The target is a DUF1573 domain-containing protein from a bacterium, and the sequence used here may be one domain of a longer chain. The binder is a nanobody, a single antibody domain that reaches its target mainly through three loops: CDR1, CDR2 and CDR3. No assay stands behind these notes: the structures, the contacts and every effect on binding are computed, not measured.

Target sequence: MIHTNDKKQPPLRLHIFGKVEKFATISPKRVKLTGEAGKKIKGYVRIIPEKKYPFKLVEQKEGQGKNISYTIERVVAETGEEYLLTVKNLKQTKDRYFETITIKTDTMIQPEIKIRIYGNITEPK

Starting nanobody: QVQLQESGGGLVAAGGSLRLSCAASGNDIIYYRMGWYRQAPGKERELVASISTFDRTKYADSVKGRFTISRDNAKNTVYLAMASLKPEDTAVYYCAAIEVVVPLGERPPPNPKTYWGQGTQVTVSS

The predicted pose of the binder on its target:
Amino acid sequence: MIHTNDKKQPPLRLHIFGKVEKFATISPKRVKLTGEAGKKIKGYVRIIPEKKYPFKLVEQKEGQGKNISYTIERVVAETGEEYLLTVKNLKQTKDRYFETITIKTDTMIQPEIKIRIYGNITEPK
Amino acid sequence: QVQLQESGGGLVAAGGSLRLSCAASGNDIIYYRMGWYRQAPGKERELVASISTFDRTKYADSVKGRFTISRDNAKNTVYLAMASLKPEDTAVYYCAAIEVVVPLGERPPPNPKTYWGQGTQVTVSS
């Protein structure tokens, strides 16, 4: 059992299992958006808080970056709060890009979850 | 509004195998708990197998070890692999999609909407 009394470095320190995945199952942590410009290109991320350290996602139920938009929705499950992140490409021309979605939680142990997005948008045929 | 179309039913000898498919359109199946139900003549419709948004599966006791549910989100299709079929498996098999994804901040409804396919007949001869 890990006891957390240390406030100086909570998300990355010793009073936690030492792995971010132990607070939640996040699948995948890196989203690849591949397809032709002008087509609908999207990806999904499943976020399941671990029962031992439950948390809720807070603040931004939707957002927009430079090349992407996203939504966060609740999945009804008997075991508690589960979440589905949907990420959509907004780029309408050939490009390769990297973005990071930062999602806030209601716990100080892991206050943010970061999801990496890789876009590979090709020319229309 | 998701629409569901089953296929793959037919006549098969006892001990044989079938694979049912449920093609979805109108929405992505990742937003639903997907299931297969069946109804034999004179009986109530019963759950055969379900698969959650996060791929957790459940099976009726009568089919455990013989049937496997799976989903392919990229093809927007759910499958039921049926092996070691018995005459008592004879039924119309229905695909179902149950709404389980709701916006953040909204309370889930007490009776989630369920969308049904038209059904596909499976007949197992002795």

Residues are numbered sequentially along each chain as shown. The target's site is mostly a face of strands, with loop residues L57, V58, Q60, K61 and T79 at its edges. It mixes greasy and aromatic side chains (Y44, I48, I72, V75, Y83, L84) with charged ones (K42, R46, K61, E73, R74, E82).

In the starting design, binder CDR1 places D28 by target K42 and sets I30 and Y31 against target Y44 and L84. In CDR2, F54 lies over target R46, I48, V75 and E82, while D55 and R56 form salt bridges with target R46 and E82 respectively. CDR3 runs along the target strand around R74, pairing backbone to backbone, and L104 reaches target K61, I72 and Y83. Each design below is compared with the reference, meaning the best design at that point.

The first design carries two neighboring CDR3 edits, P103L and L104M. Together they are predicted to weaken binding, so the reference stays as it is. Residue 103 has only a marginal contact with target E73, before and after. At 104, leucine sits against target K61, I72 and Y83; methionine keeps I72 and Y83, gives up K61 and adds L57 and E73. The contacts are rearranged more than lost, and they do not explain the result.

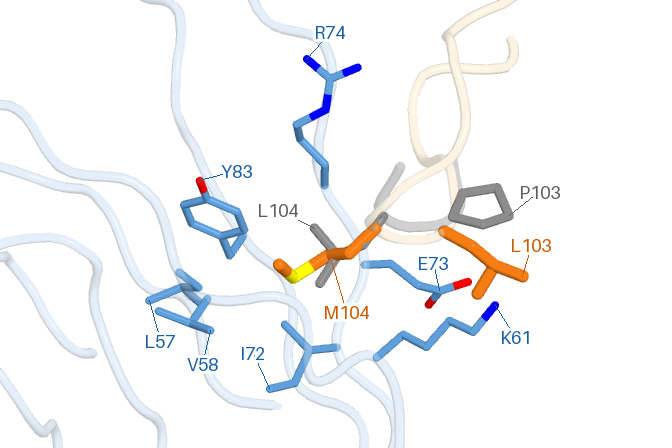
Binder edits P103L and L104M near target K61, I72, E73 and Y83, with the old side chains gray, the new ones orange and the target's residues blue. Each close-up shows one of several predicted models, with close polar atoms joined by dashes; only those that persist from model to model count as bonds in the text.

The second design combines T53S in CDR2 with V101L in CDR3. Predicted binding is improved, and this design becomes the reference. Threonine 53 only grazes target R46 and V75, whereas serine 53 makes a hydrogen bond to R46 through its own backbone. At 101, valine touches only target E73; leucine also covers V75 and L84. A plausible reason is that the larger greasy side chain buries more of this partly greasy patch, though the two edits are not separated. Binder P108 loses its contact with target R74.

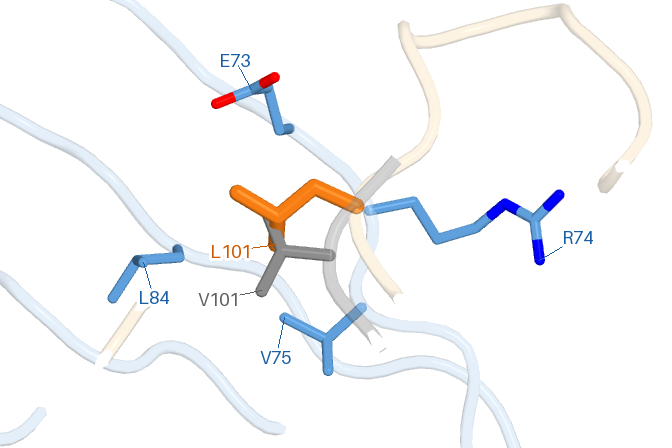
Binder edit V101L beside target E73, R74, V75 and L84.

Next come R56L in CDR2 and P103R in CDR3. The pair is predicted to be deleterious, and the reference is kept. Arginine 56 holds a salt bridge with target E82, and leucine in its place has no steady contact with the target. Arginine 103, by contrast, gains a salt bridge with target E62, where proline had only a slight contact with K61. One likely reading is that the new charge pair does not make up for the lost one.

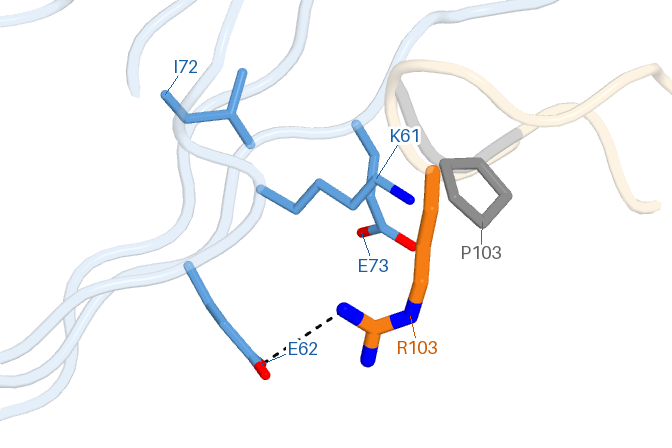
Binder edit P103R near target K61, E62, I72 and E73.

The fourth design pairs Y31H in CDR1 with L101F in CDR3. It is predicted to strengthen binding and takes over as the reference. Tyrosine 31 rests on target Y44 and L84 and hydrogen-bonds to T86; histidine 31 keeps only Y44, adding a hydrogen bond to it. Phenylalanine 101 keeps leucine's contacts with target E73, V75 and L84 and adds R74. The broad aromatic ring may help by covering more of the strand, but histidine's share is unknown. There are costs elsewhere: binder K58 loses a salt bridge with target E78, and V100 its backbone pairing with V76.

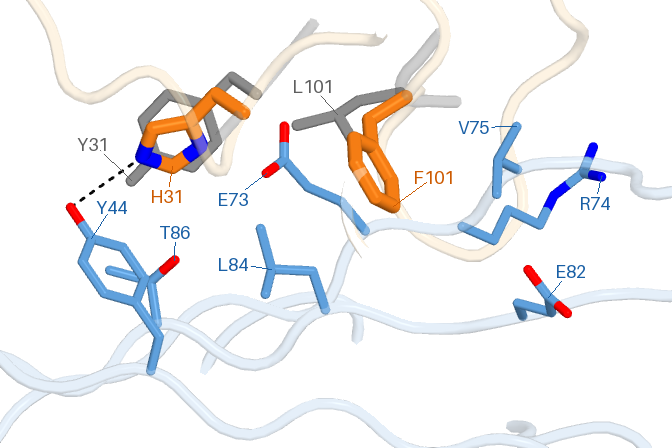
Binder edits Y31H and L101F around target Y44, E73, R74, V75 and L84.

R56F in CDR2 is then tried with P103V in CDR3. The design is predicted to destabilize the complex severely, and the reference does not change. The arginine being replaced forms the salt bridge with target E82, while P103 makes only light contact with target K61, I72, E73 and R74. The model cannot place the edited nanobody reliably, so there are no new contacts to read. Phenylalanine has no charge to offer E82, which may contribute, but P103V could matter too.

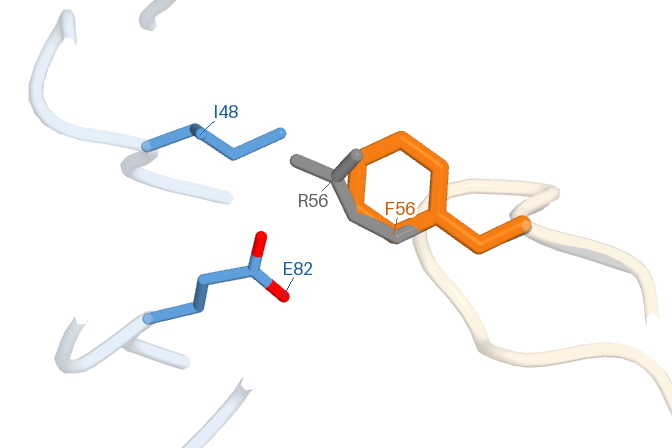
Binder edit R56F laid onto the earlier design's pose, near target I48 and E82.

Two adjacent CDR3 residues change in the next design: F101L and V102T. The pair is predicted to be neutral, so the reference holds. Leucine 101 still reaches target E73, R74, V75 and L84, just as phenylalanine does. Threonine 102 keeps the backbone pairing with target R74 but loses valine's side-chain contact with it. Since that pairing belongs to the backbone, it can survive a modest side-chain change. Binder F54 gains target V75, while L104 loses V58.

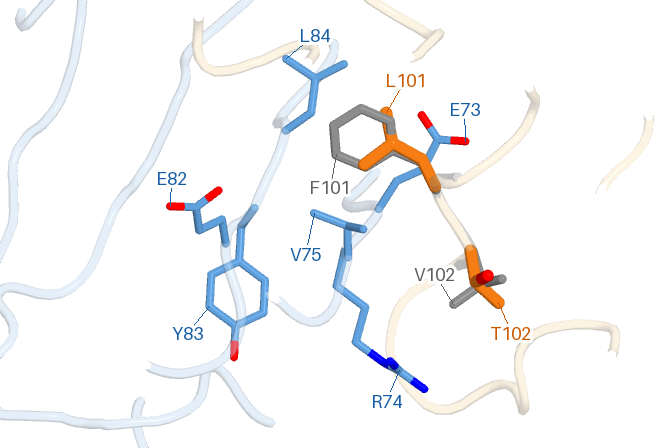
Binder edits F101L and V102T beside target E73, R74, V75 and L84.

The following design joins F54L in CDR2 to V102D in CDR3. It is predicted to be strongly deleterious, and the reference stays. Phenylalanine 54 covers target R46, I48, E82 and Y83, and V102 sits on the strand at R74. No trustworthy pose emerges for the edited design, so its contacts are unknown. Leucine is smaller than phenylalanine and may cover this patch less well, but the aspartate arrives at the same time and the blame cannot be divided.

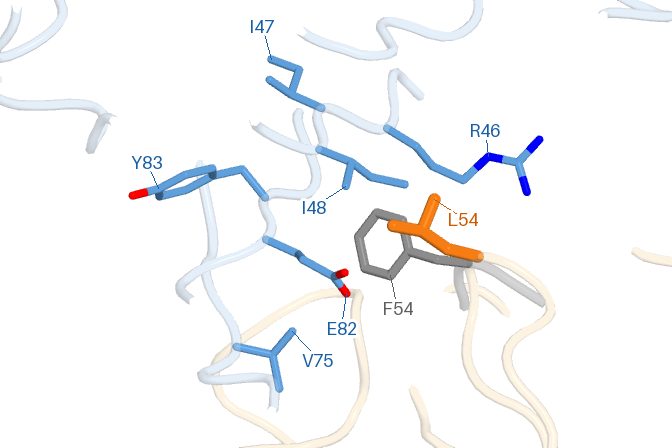
Binder edit F54L laid onto the earlier design's pose, near target R46, I48, E82 and Y83.

Now H31F in CDR1 is combined with S53W in CDR2. Predicted binding is sharply reduced, and the reference remains. On paper the contacts look richer. Phenylalanine 31 touches target Y44 and L84, and tryptophan 53 spreads over R46, I48, V75, E82, Y83 and L84, with a hydrogen bond to E82. Yet the backbone hydrogen bond from residue 53 to R46 is gone, and binder D28, F54 and L104 each lose a contact. Tryptophan's bulk may disturb its neighbors; the contact list alone does not settle it.

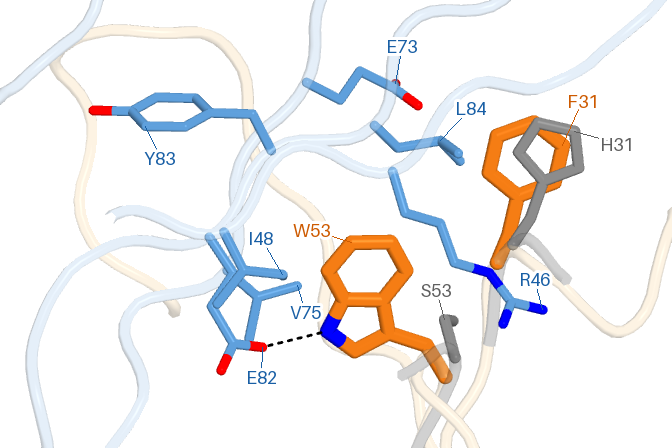
Binder edits H31F and S53W near target R46, I48, V75, E82, Y83 and L84.

I30L in CDR1 and F101R in CDR3 form the next pair. The design is predicted to weaken binding greatly, leaving the reference in place. Isoleucine 30 lies against target Y44 and L84, and F101 against E73, R74, V75 and L84. The edited complex has no dependable pose. Isoleucine to leucine is a mild change, whereas arginine brings a positive charge close to target R74, so repulsion there is a reasonable suspicion, not a demonstrated cause.

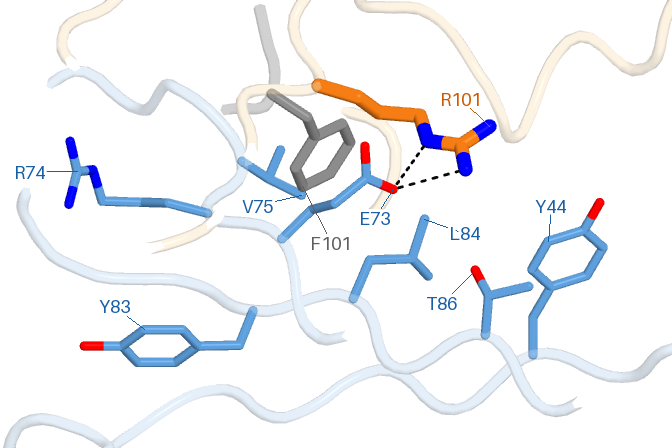
Binder edit F101R near target E73, R74, V75 and L84.

V102A and L104R, both in CDR3, come next. Together they are predicted to destabilize the complex by a wide margin, and the reference is retained. Alanine 102 keeps the backbone pairing with target R74 but not valine's side-chain contact. Arginine 104 gains hydrogen bonds to the target's backbone at L57, V58 and E59, and keeps the backbone pairing with I72 that leucine has. Even so, a charged side chain now occupies a largely greasy spot near the like-charged K61, which may outweigh the new bonds.

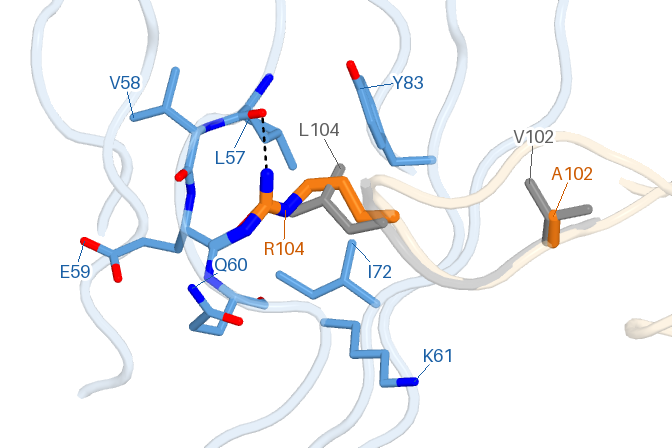
Binder edits V102A and L104R near target L57, V58, E59, K61, I72 and Y83.

In the next design, F54I in CDR2 accompanies V102N in CDR3. The outcome is predicted to be highly deleterious, and the reference is unchanged. The starting contacts are those of F54 with target R46, I48, E82 and Y83, and of V102 with R74. The model offers no pose to rely on for the variant. Isoleucine is greasy but lacks the aromatic ring, which may matter over this mixed patch; asparagine at 102 is an equally open suspect.

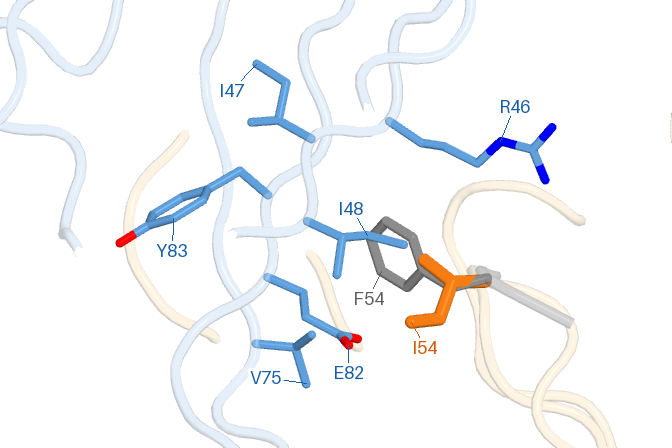
Binder edit F54I laid onto the earlier design's pose, near target R46, I48, E82 and Y83.

F101V and P103R change CDR3 in the following design. Predicted binding drops steeply, so the reference carries on. Valine 101 keeps target E73 but loses R74, V75 and L84. Arginine 103 comes near target K61, which has the same charge, without the salt bridge to E62 seen for this residue earlier. Binder K58 and V100 do regain their links to target E78 and V76. Lost coverage at 101 and repulsion at 103 both fit the result, and neither is isolated.

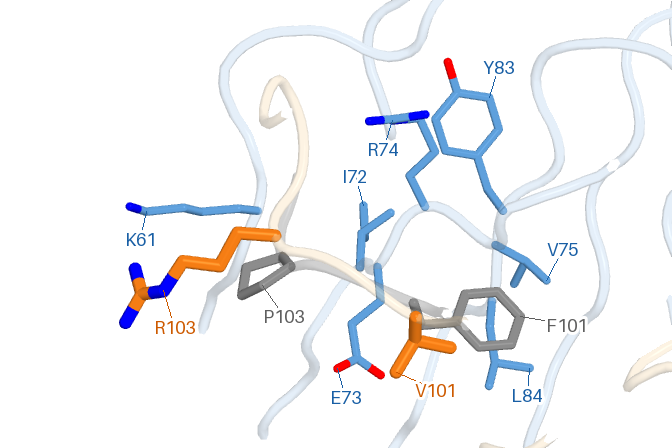
Binder edits F101V and P103R near target K61, E73, R74, V75 and L84.

S53R in CDR2 is next, together with P103T in CDR3. The design is predicted to be markedly deleterious, and the reference is kept. Serine 53 hydrogen-bonds to target R46 through its backbone, while P103 makes only light contact. There is no reliable pose for the variant. Arginine is large and shares R46's positive charge, so crowding or repulsion may be involved, though P103T is not ruled out.

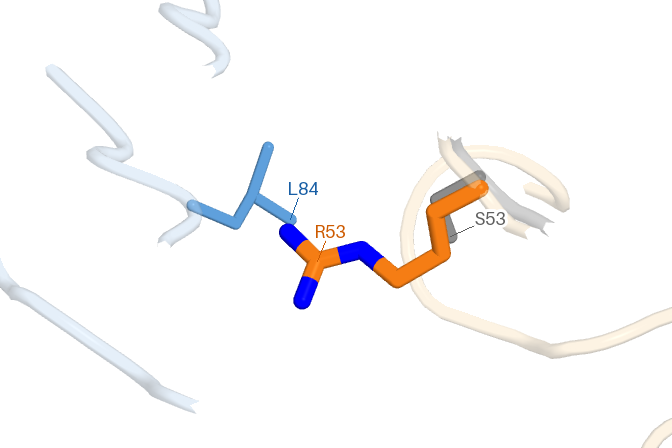
Binder edit S53R laid onto the earlier design's pose, with target L84 shown.

Another CDR3 pair follows: V100L and P108T. Predicted binding is essentially unchanged, and the reference stays. Leucine 100 rests on target V75 as valine does. Threonine 108 keeps proline's light touch on R74 and adds an equally light one on V76. With so little altered at the interface, a neutral prediction is unsurprising.

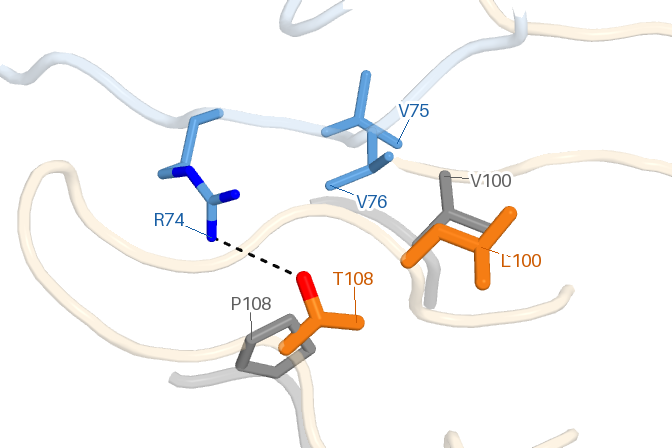
Binder edits V100L and P108T near target R74, V75 and V76.

H31L in CDR1 is now joined by V102T in CDR3. The pair is predicted to stabilize the complex, and the design becomes the new reference. Leucine 31 keeps the contact with target Y44 but gives up histidine's hydrogen bond. Threonine 102 again keeps the backbone pairing with R74 and drops the side-chain contact. Around them, binder I30 gains target R46, F54 gains V75, and R56 adds packing to its salt bridge with E82. A greasy leucine plausibly suits the aromatic Y44, but the gain belongs to the pair.

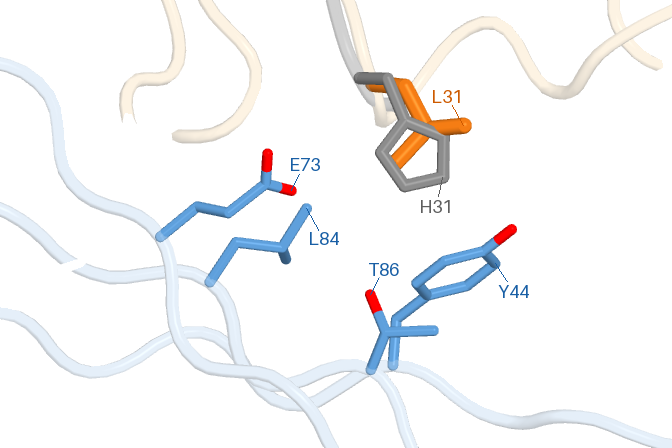
Binder edit H31L near target Y44, E73, L84 and T86.

The next design has P103K and R107Q in CDR3. It is predicted to be neutral, and the reference is not replaced. Lysine 103 lies along target K61 and forms a salt bridge with E62, where proline had only slight contacts. Residue 107 has no steady contact with the target in either form. Meanwhile binder L104 gains R74 but loses V58 and its backbone pairing with I72. The gains and losses may roughly cancel.

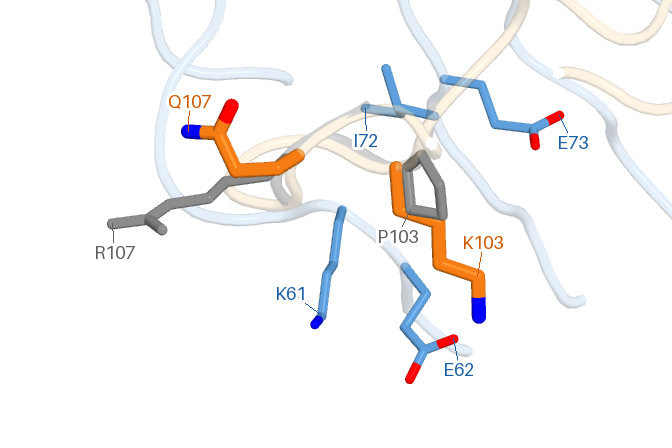
Binder edits P103K and R107Q near target K61, E62, I72 and E73.

The best design overall is therefore the one with H31L and V102T. Relative to the start it carries Y31L, T53S, V101F and V102T, and its predicted binding is far better.

Final nanobody: QVQLQESGGGLVAAGGSLRLSCAASGNDIILYRMGWYRQAPGKERELVASISSFDRTKYADSVKGRFTISRDNAKNTVYLAMASLKPEDTAVYYCAAIEVFTPLGERPPPNPKTYWGQGTQVTVSS

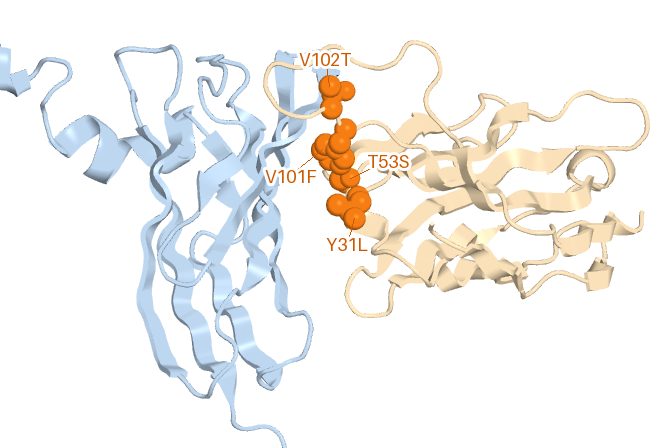
The whole final complex, with the target pale blue, the binder pale orange and the side chains that differ from the start shown as orange spheres.

What does this target want from a binder? The predictions favor a greasy side chain at 101 that is large enough to span target E73, R74, V75 and L84. Phenylalanine and leucine both serve, while the designs with valine or arginine there fare worse. At 104 they favor leucine, set among L57, V58, K61, I72 and Y83; methionine and arginine both appear in weaker designs. At 54 they favor phenylalanine, since leucine and isoleucine each coincide with a collapse, though always beside a polar edit at 102.

Charge should be matched to charge: D28 with target K42, D55 with R46, R56 with E82 and E106 with K61. Replacing R56 with a greasy residue accompanies a loss both times. Position 53 appears to want something small, with serine favored and tryptophan or arginine best avoided. Position 102 tolerates valine or threonine along the backbone pairing with R74; alanine, aspartate and asparagine appear only in poor designs, each with a second suspect edit.

At 31, leucine over target Y44 is the current choice, but no edit there was tested alone. Position 103 offers little: no replacement for proline improves predicted binding, and lysine is merely neutral. Above all, a longer contact list is not a better design, as S53W and L104R both show in their pairs.